# Mutating a minibinder against a DMP19 domain protein

The target was the DNA mimic protein DMP19 C-terminal domain-containing protein from Pirellulaceae.

Target sequence: MIDDSDSELVGDTVERILKLHGNQLDIYSIPKPHQIVLAVNQAHARISNGGFQFLLERKDADFDLCTLMPESHATIGAEQAHRAFSRFLRGTLWIRPTSAISRPLNRLRLPLSMIKALLGFETADTLYFESSDETFRLLAEYVRANTGALPTG

Starting binder sequence: SQLEQELDELDQLRALFKEDAGGDEAQDAAIDAFIADRKAFNRENDEIMEDKREAKRQGRPFIPR

Co-folded model of the target and the binder:
Amino acid sequence: MIDDSDSELVGDTVERILKLHGNQLDIYSIPKPHQIVLAVNQAHARISNGGFQFLLERKDADFDLCTLMPESHATIGAEQAHRAFSRFLRGTLWIRPTSAISRPLNRLRLPLSMIKALLGFETADTLYFESSDETFRLLAEYVRANTGALPTG
Amino acid sequence: SQLEQELDELDQLRALFKEDAGGDEAQDAAIDAFIADRKAFNRENDEIMEDKREAKRQGRPFIPR
């Protein structure tokens, strides 16, 4: 269960970061602590609701935040969530548009069991779900430890 | 077992991909490498979940690598 004070702190900080940089945010052009907070908060919101599959389905999510997410989790000390990202990336590395594999994947109606064996997201989801509340607590701690670098008021 | 079923599904997938590739030797080799990687990935996942179960049985925290 997420602490109400942690939720308020993180939510307020995220809101202030977004207001500071506007709607056309270039994620790589803003301060690193802002990148970390946005990346972890977005990952938590999306994966906790829909698993890692949800990250693949949301292109507009992406100030290219998915690129930042693994390192951002490691930075705040969320090691199990970081491991979950490692499994996710390991699982999706071969699903590139130009690979010999992408054409048959797009053409074949595969049974769900083959899709699960191919993608293997269940382990990544399990690791993230089980560490989700701890990850959010660590995010709130990161915000508290970095008030000089974050727009916390 | 769930791992054995996943490995069997990947063997079936290899056959489907090779049939779609139409006998191209370079594509067949890429498919073989891909399926071998997917098998290794599934074995790694099974090892991770077994390590988790073992840590729980022993009352130890699970420490991911």

Nothing was measured experimentally; all structures and binding effects were computational predictions.

Step 1. D37I/E44W replaced two acids on the binder's second helix. D37 had formed a salt bridge with target R90 and a hydrogen bond to W94, while E44 had paired with target R87 and R90. When these mutations were modeled, the complex was greatly destabilized, and the start remained the best design so far. No reliable binding pose emerged. Hydrophobic side chains probably suited the arginines poorly, though neither mutation could be blamed alone.

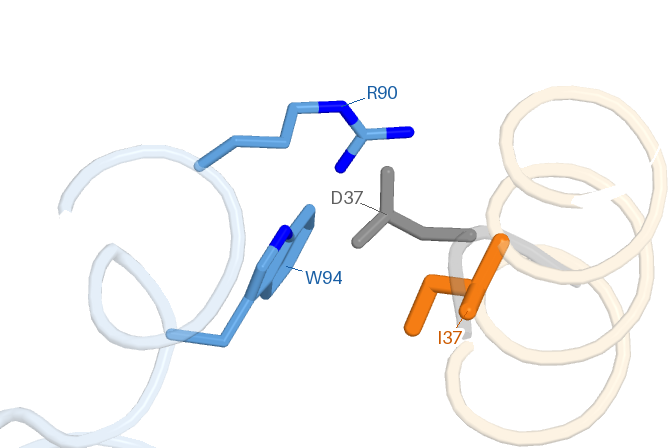
D37I with target R90 and W94; close-ups show the old side chain in gray, the new in orange and target residues in blue. Throughout, dashed lines are the polar contacts of just the one model drawn; the text follows the consensus of the predictions, so the two can differ.

Step 2. F17M changed a first-helix ring that had rested against target I101, P104, L105 and L108. The predicted effect on affinity was beneficial, and the mutation was carried forward. Methionine still touched target I101 and L105, and binder L13 and F34 now reached L105 too. A slimmer, flexible side chain may have let its neighbors settle onto this hydrophobic patch.

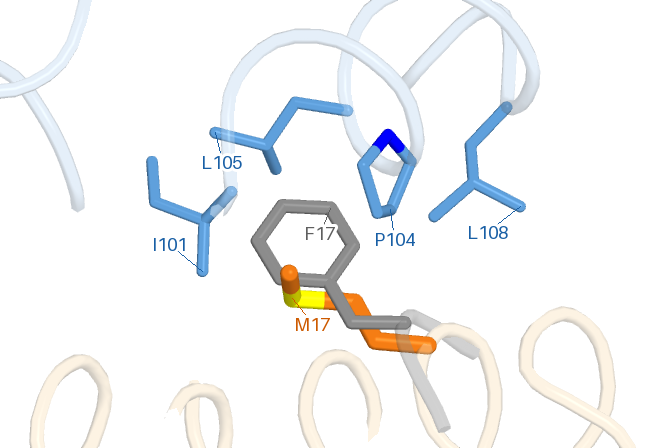
F17M with target I101, P104, L105 and L108.

Step 3. F41Q put an amide on the second helix, where phenylalanine had covered target R87, R90, G91, L119 and G120. Binding was evaluated, and the mutation was predicted to hurt it severely, so F41 stayed. The variant could not be placed with confidence. Glycines leave the target's backbone exposed, and a flat ring probably covered that surface better than a polar group.

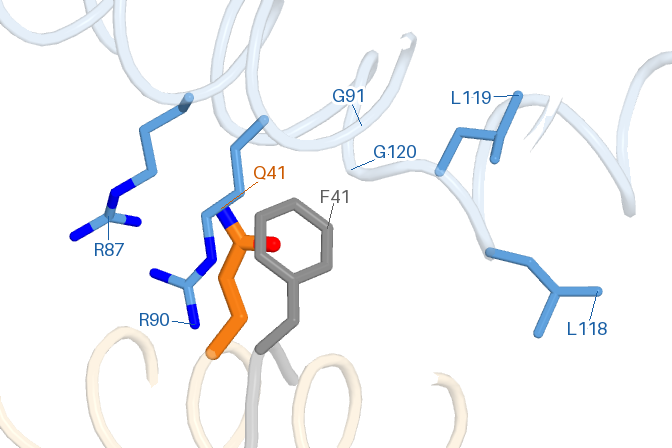
F41Q with target R87, R90, G91, L118, L119 and G120.

Step 4. I31Q altered a second-helix residue that had only grazed target I101. The modeled complex was strongly destabilized, and the mutation was dropped. No dependable pose was found, and so slight a contact did not explain the loss. Isoleucine may instead have supported the binder's own fold.

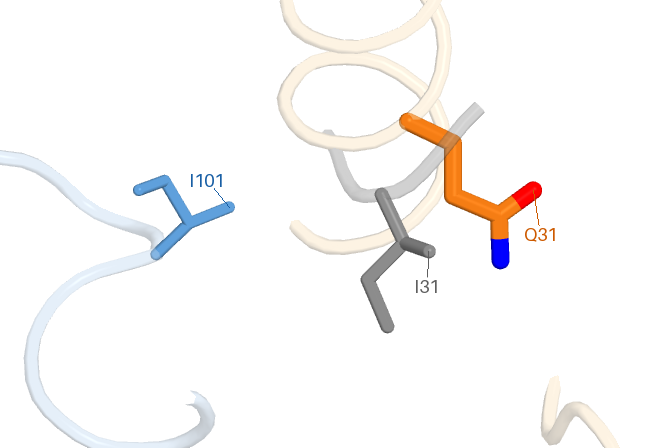
I31Q with target I101.

Step 5. A40G/N45M changed two second-helix positions. A40 had brushed target R90, while N45 had hydrogen-bonded to target R87 and leaned on T123. The expected effect on affinity was highly detrimental, and both were discarded. The pose was uncertain. Glycine could have loosened the helix, and methionine lacked asparagine's hydrogen-bonding amide, so either might have been responsible.

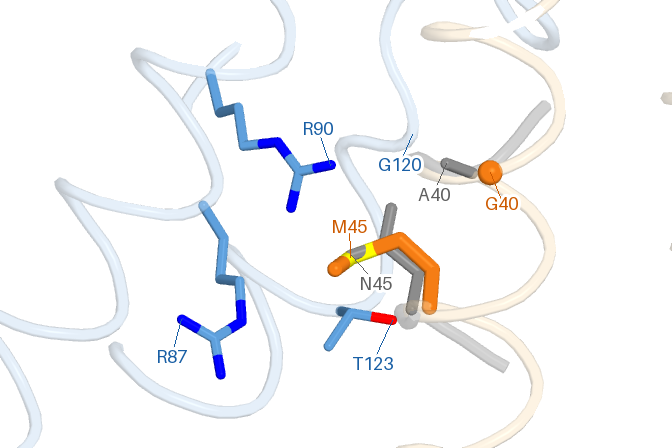
A40G/N45M with target R87, R90, G120 and T123.

Step 6. R38A shortened a second-helix arginine that had hydrogen-bonded to the target backbone at R90, G91 and L118 and lain against W94, despite the like charge of R90 nearby. The mutation badly hurt computed binding and was rejected. No clear pose remained. Arginine's reach and hydrogen bonds apparently outweighed any repulsion.

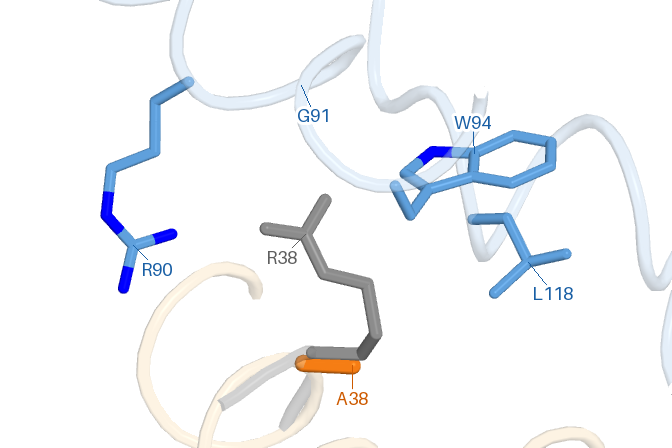
R38A with target R90, G91, W94 and L118.

Step 7. N45T/R65W changed the binder asparagine that met target R87 and T123, along with the binder's last residue, whose backbone had hydrogen-bonded to target R83. When the pair was modeled, the complex was greatly destabilized, so neither was kept. The new contacts could not be established. Threonine may have been too short to reach target R87, although the bulky tryptophan could also have contributed.

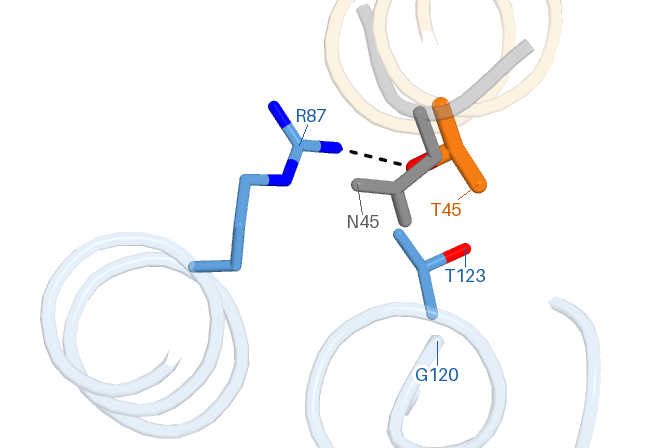
N45T with target R87, G120 and T123.

Step 8. F34Y/D37K added a hydroxyl to a second-helix ring touching target W94, I101, L105 and L118, and reversed the charge paired with target R90. The predicted effect on affinity was very detrimental, and the pair was set aside. The model gave no trustworthy pose. Repulsion between lysine and target R90 was plausible, but this step could not separate it from the hydroxyl's effect.

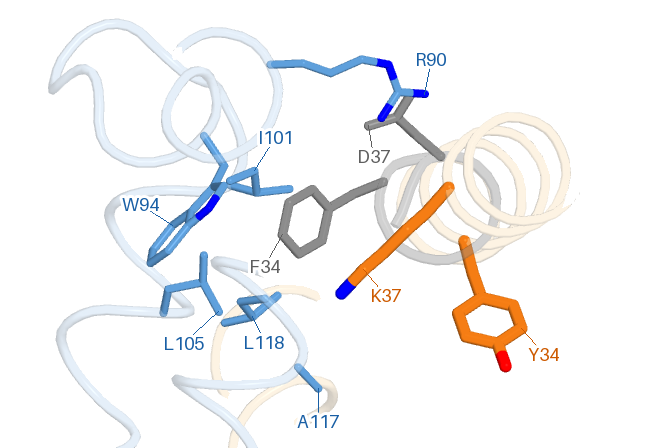
F34Y/D37K with target R90, W94, I101, L105, A117 and L118.

Step 9. D37E lengthened the binder acid paired with target R90 by one carbon. It neither helped nor hurt predicted binding, so D37 stayed. Glutamate preserved the salt bridge, although binder F41 lost touch with target L119 and G120. The flexible arginine seemed to accommodate either length.

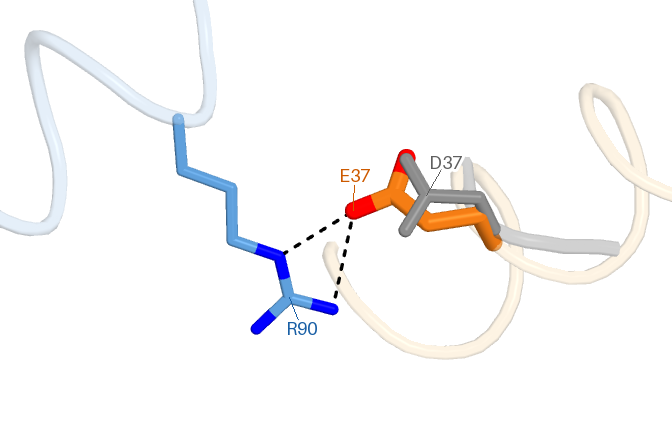
D37E with target R90.

Step 10. K52F replaced a lysine late in the second helix that had lain against target T126 and formed a salt bridge with E130. When K52F was modeled, the complex was stabilized, and the mutation joined F17M in the best design so far. Phenylalanine touched both target residues, and binder P64 gained contact with target R83. A ring's broad packing surface may have been worth more than a salt bridge competing with water.

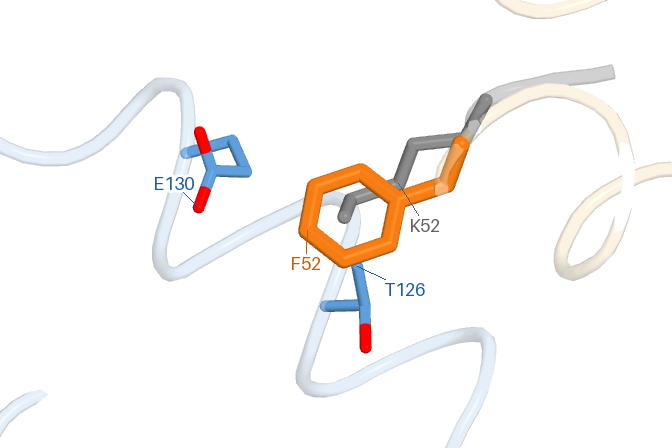
K52F with target T126 and E130.

Step 11. F41R/E44Q replaced the binder ring lying over target R87, R90 and G91 and neutralized the acid bridging those arginines. The computed effect on affinity was severely detrimental, and neither mutation was retained. No convincing pose emerged. Adding positive charge while removing negative charge probably suited this basic patch poorly, as did losing the ring.

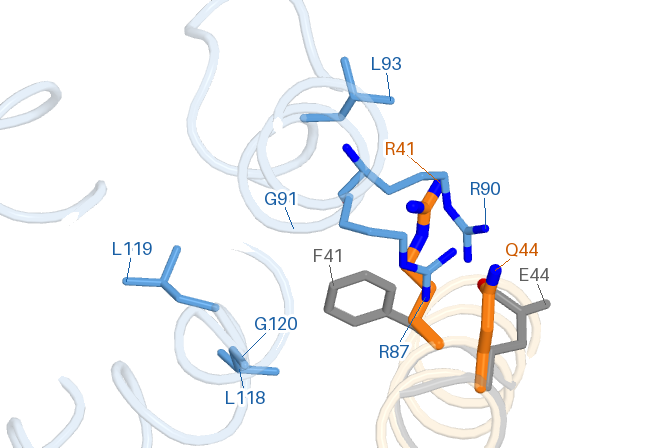
F41R/E44Q with target residues including R87, R90, G91 and G120.

Step 12. E9V/P64R changed both ends of the binder. First-helix E9 had only skimmed target S113, M114 and A117, while P64 in the tail had touched target Q80, R83 and L127. The pair helped predicted binding, and both were carried forward. V9 packed against target L110 and M114, while R64 still touched target L127 and hydrogen-bonded through its own backbone to Q80 and R83. First-helix contacts also shifted, with binder E6 and L10 reaching target L118. Better hydrophobic packing or a backbone freed from proline could have explained the gain; neither was tested alone.

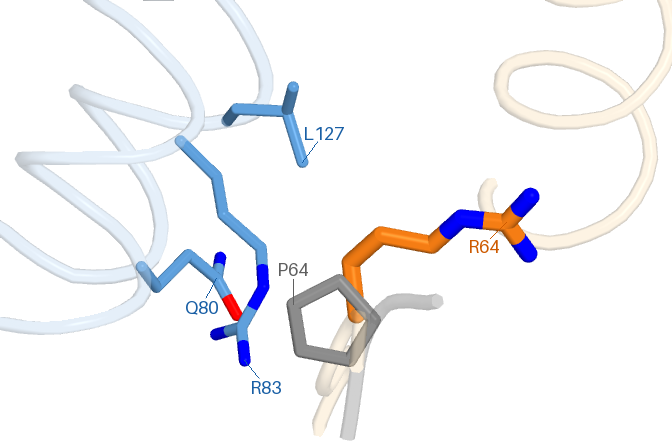
P64R with target Q80, R83 and L127.

Step 13. F34Y, now on its own, modified the binder ring resting on target W94 and I101. The modeled complex was essentially unaffected, and F34 stayed. Tyrosine made the same contacts, suggesting room for its hydroxyl. This pointed toward D37K as the problem in step 8, although the surrounding design had since changed.

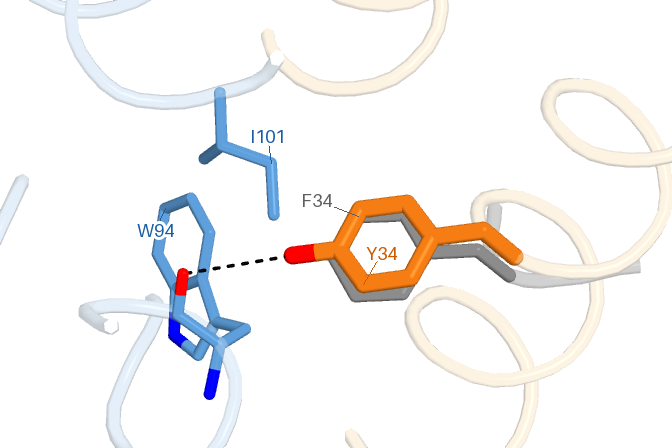
F34Y with target W94 and I101.

Step 14. N45H exchanged the binder amide that had hydrogen-bonded to target R87 and touched T123. The expected effect on affinity was strongly detrimental, so N45 remained. Histidine still met target T123 but lost the hydrogen bond, and binder R38 lost its bond to the backbone of target G91. Consistent with steps 5 and 7, this site seemed to need asparagine's particular geometry.

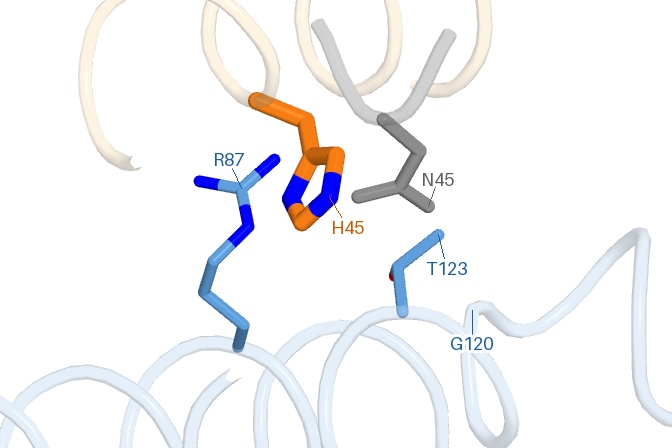
N45H with target R87, G120 and T123.

Step 15. Q12L/E19W made the first helix more hydrophobic. Q12 had contacted target L108, and E19 had formed a salt bridge with target R107. Binding was evaluated, and the pair was predicted to hurt it greatly, so both were dropped. The variant's placement was unreliable. Losing the charge pair was a plausible cause, but Q12L could not be cleared.

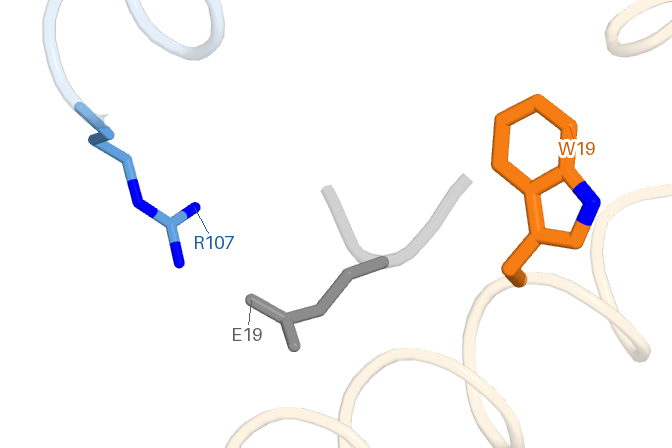
E19W with target R107.

Step 16. L13I moved the branch point of a first-helix side chain nestled among target W94, P104, L105 and L108. When it was modeled, the complex was about as stable as before, and L13 was kept. Isoleucine touched target I101 instead, suggesting that this broad hydrophobic patch allowed more than one packing arrangement.

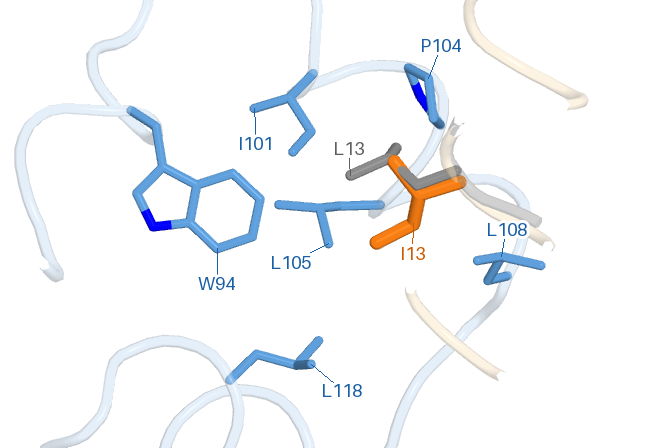
L13I with target W94, I101, P104, L105, L108 and L118.

Step 17. D37Q removed the binder charge paired with target R90. No appreciable effect on affinity was expected, and the mutation was not adopted. Glutamine made no persistent target contact, so this salt bridge appeared dispensable, perhaps because binder E44 also engaged R90. The loss in step 1 therefore more likely came from E44W or from isoleucine itself.

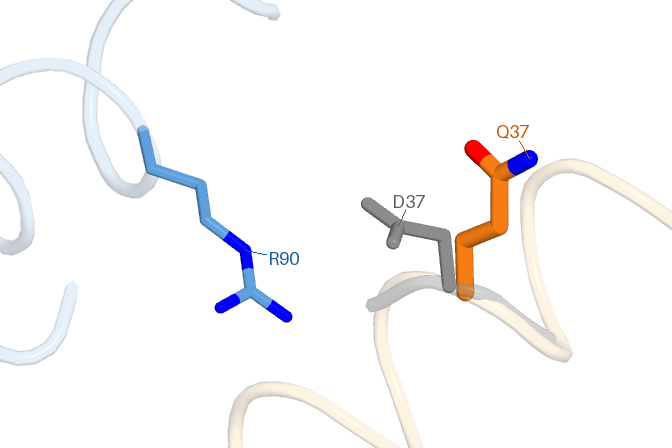
D37Q with target R90.

Step 18. D28F placed a ring early in the second helix, where aspartate had made no lasting contact with the target. It neither helped nor hurt computed binding and was left out. Phenylalanine found no steady partner either, presumably because it sat too far from the interface.

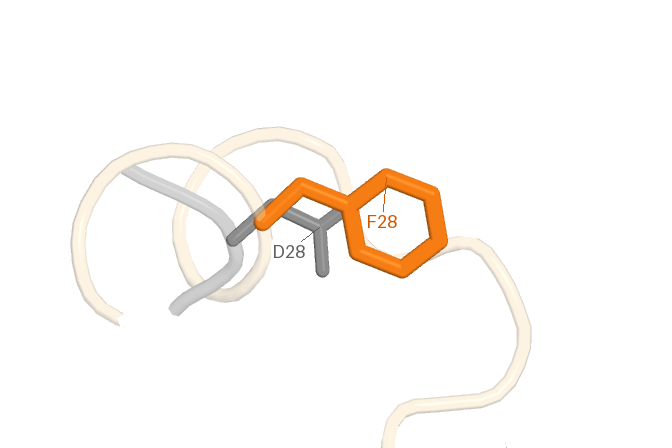
D28F, with no target residue near enough to draw.

Step 19. D20V replaced a first-helix acid that had formed a salt bridge with target R107. When it was modeled, the complex was destabilized, so D20 stayed. Valine packed against target P104 and R107, and binder L13 and M17 gained contacts while E6 and V9 lost some. The added packing apparently did not repay the lost charge pair.

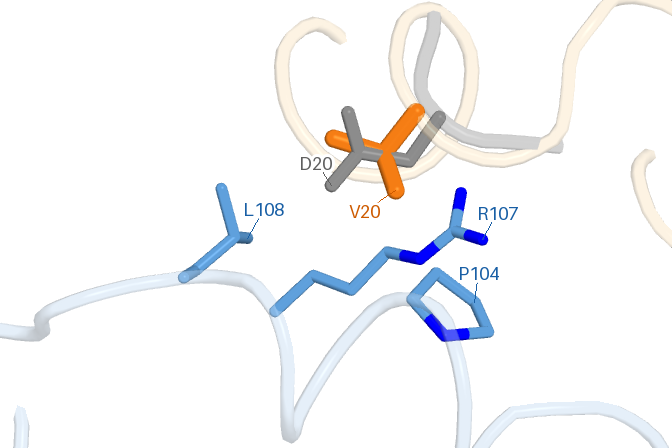
D20V with target P104, R107 and L108.

The best design overall carried E9V/F17M/K52F/P64R and was predicted to bind far better than the start, with a confidently modeled interface.

Final binder sequence: SQLEQELDVLDQLRALMKEDAGGDEAQDAAIDAFIADRKAFNRENDEIMEDFREAKRQGRPFIRR

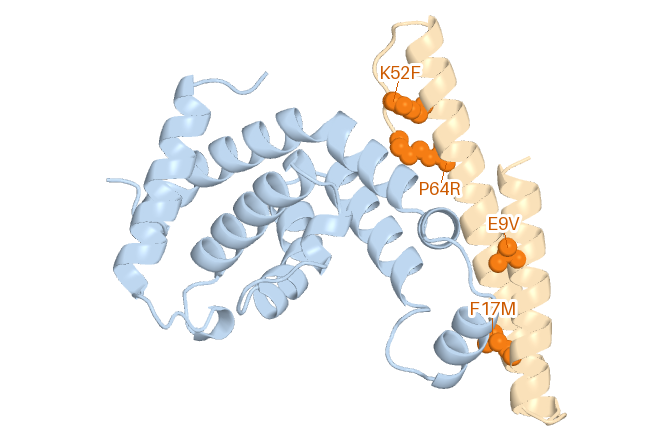
The final complex, with the target pale blue, the binder pale orange and side chains that differ from the start as orange spheres.

Against this target, the predictions favored hydrophobic side chains at binder positions 9, 13 and 17, facing the target's nonpolar surface around P104, L105 and M114, with methionine preferred to phenylalanine at 17. Beside that patch, target R107 favored an acid at binder position 20 and possibly 19.

On the binder's second helix, they favored R38 for bonding to the target backbone, F41 for covering target G91, N45 for bonding to target R87, and probably E44 for pairing with target R87 and R90. Binder position 34 accepted phenylalanine or tyrosine, and 52 preferred phenylalanine to lysine. V9 and R64 were supported only as a pair.

The predictions argued against replacing the binder's R38, F41 or N45, making I31 polar, or adding positive charge opposite target R87 and R90. Extra hydrophobicity was no general remedy: it improved predicted binding at binder position 52, did nothing at 28 and weakened it at 20.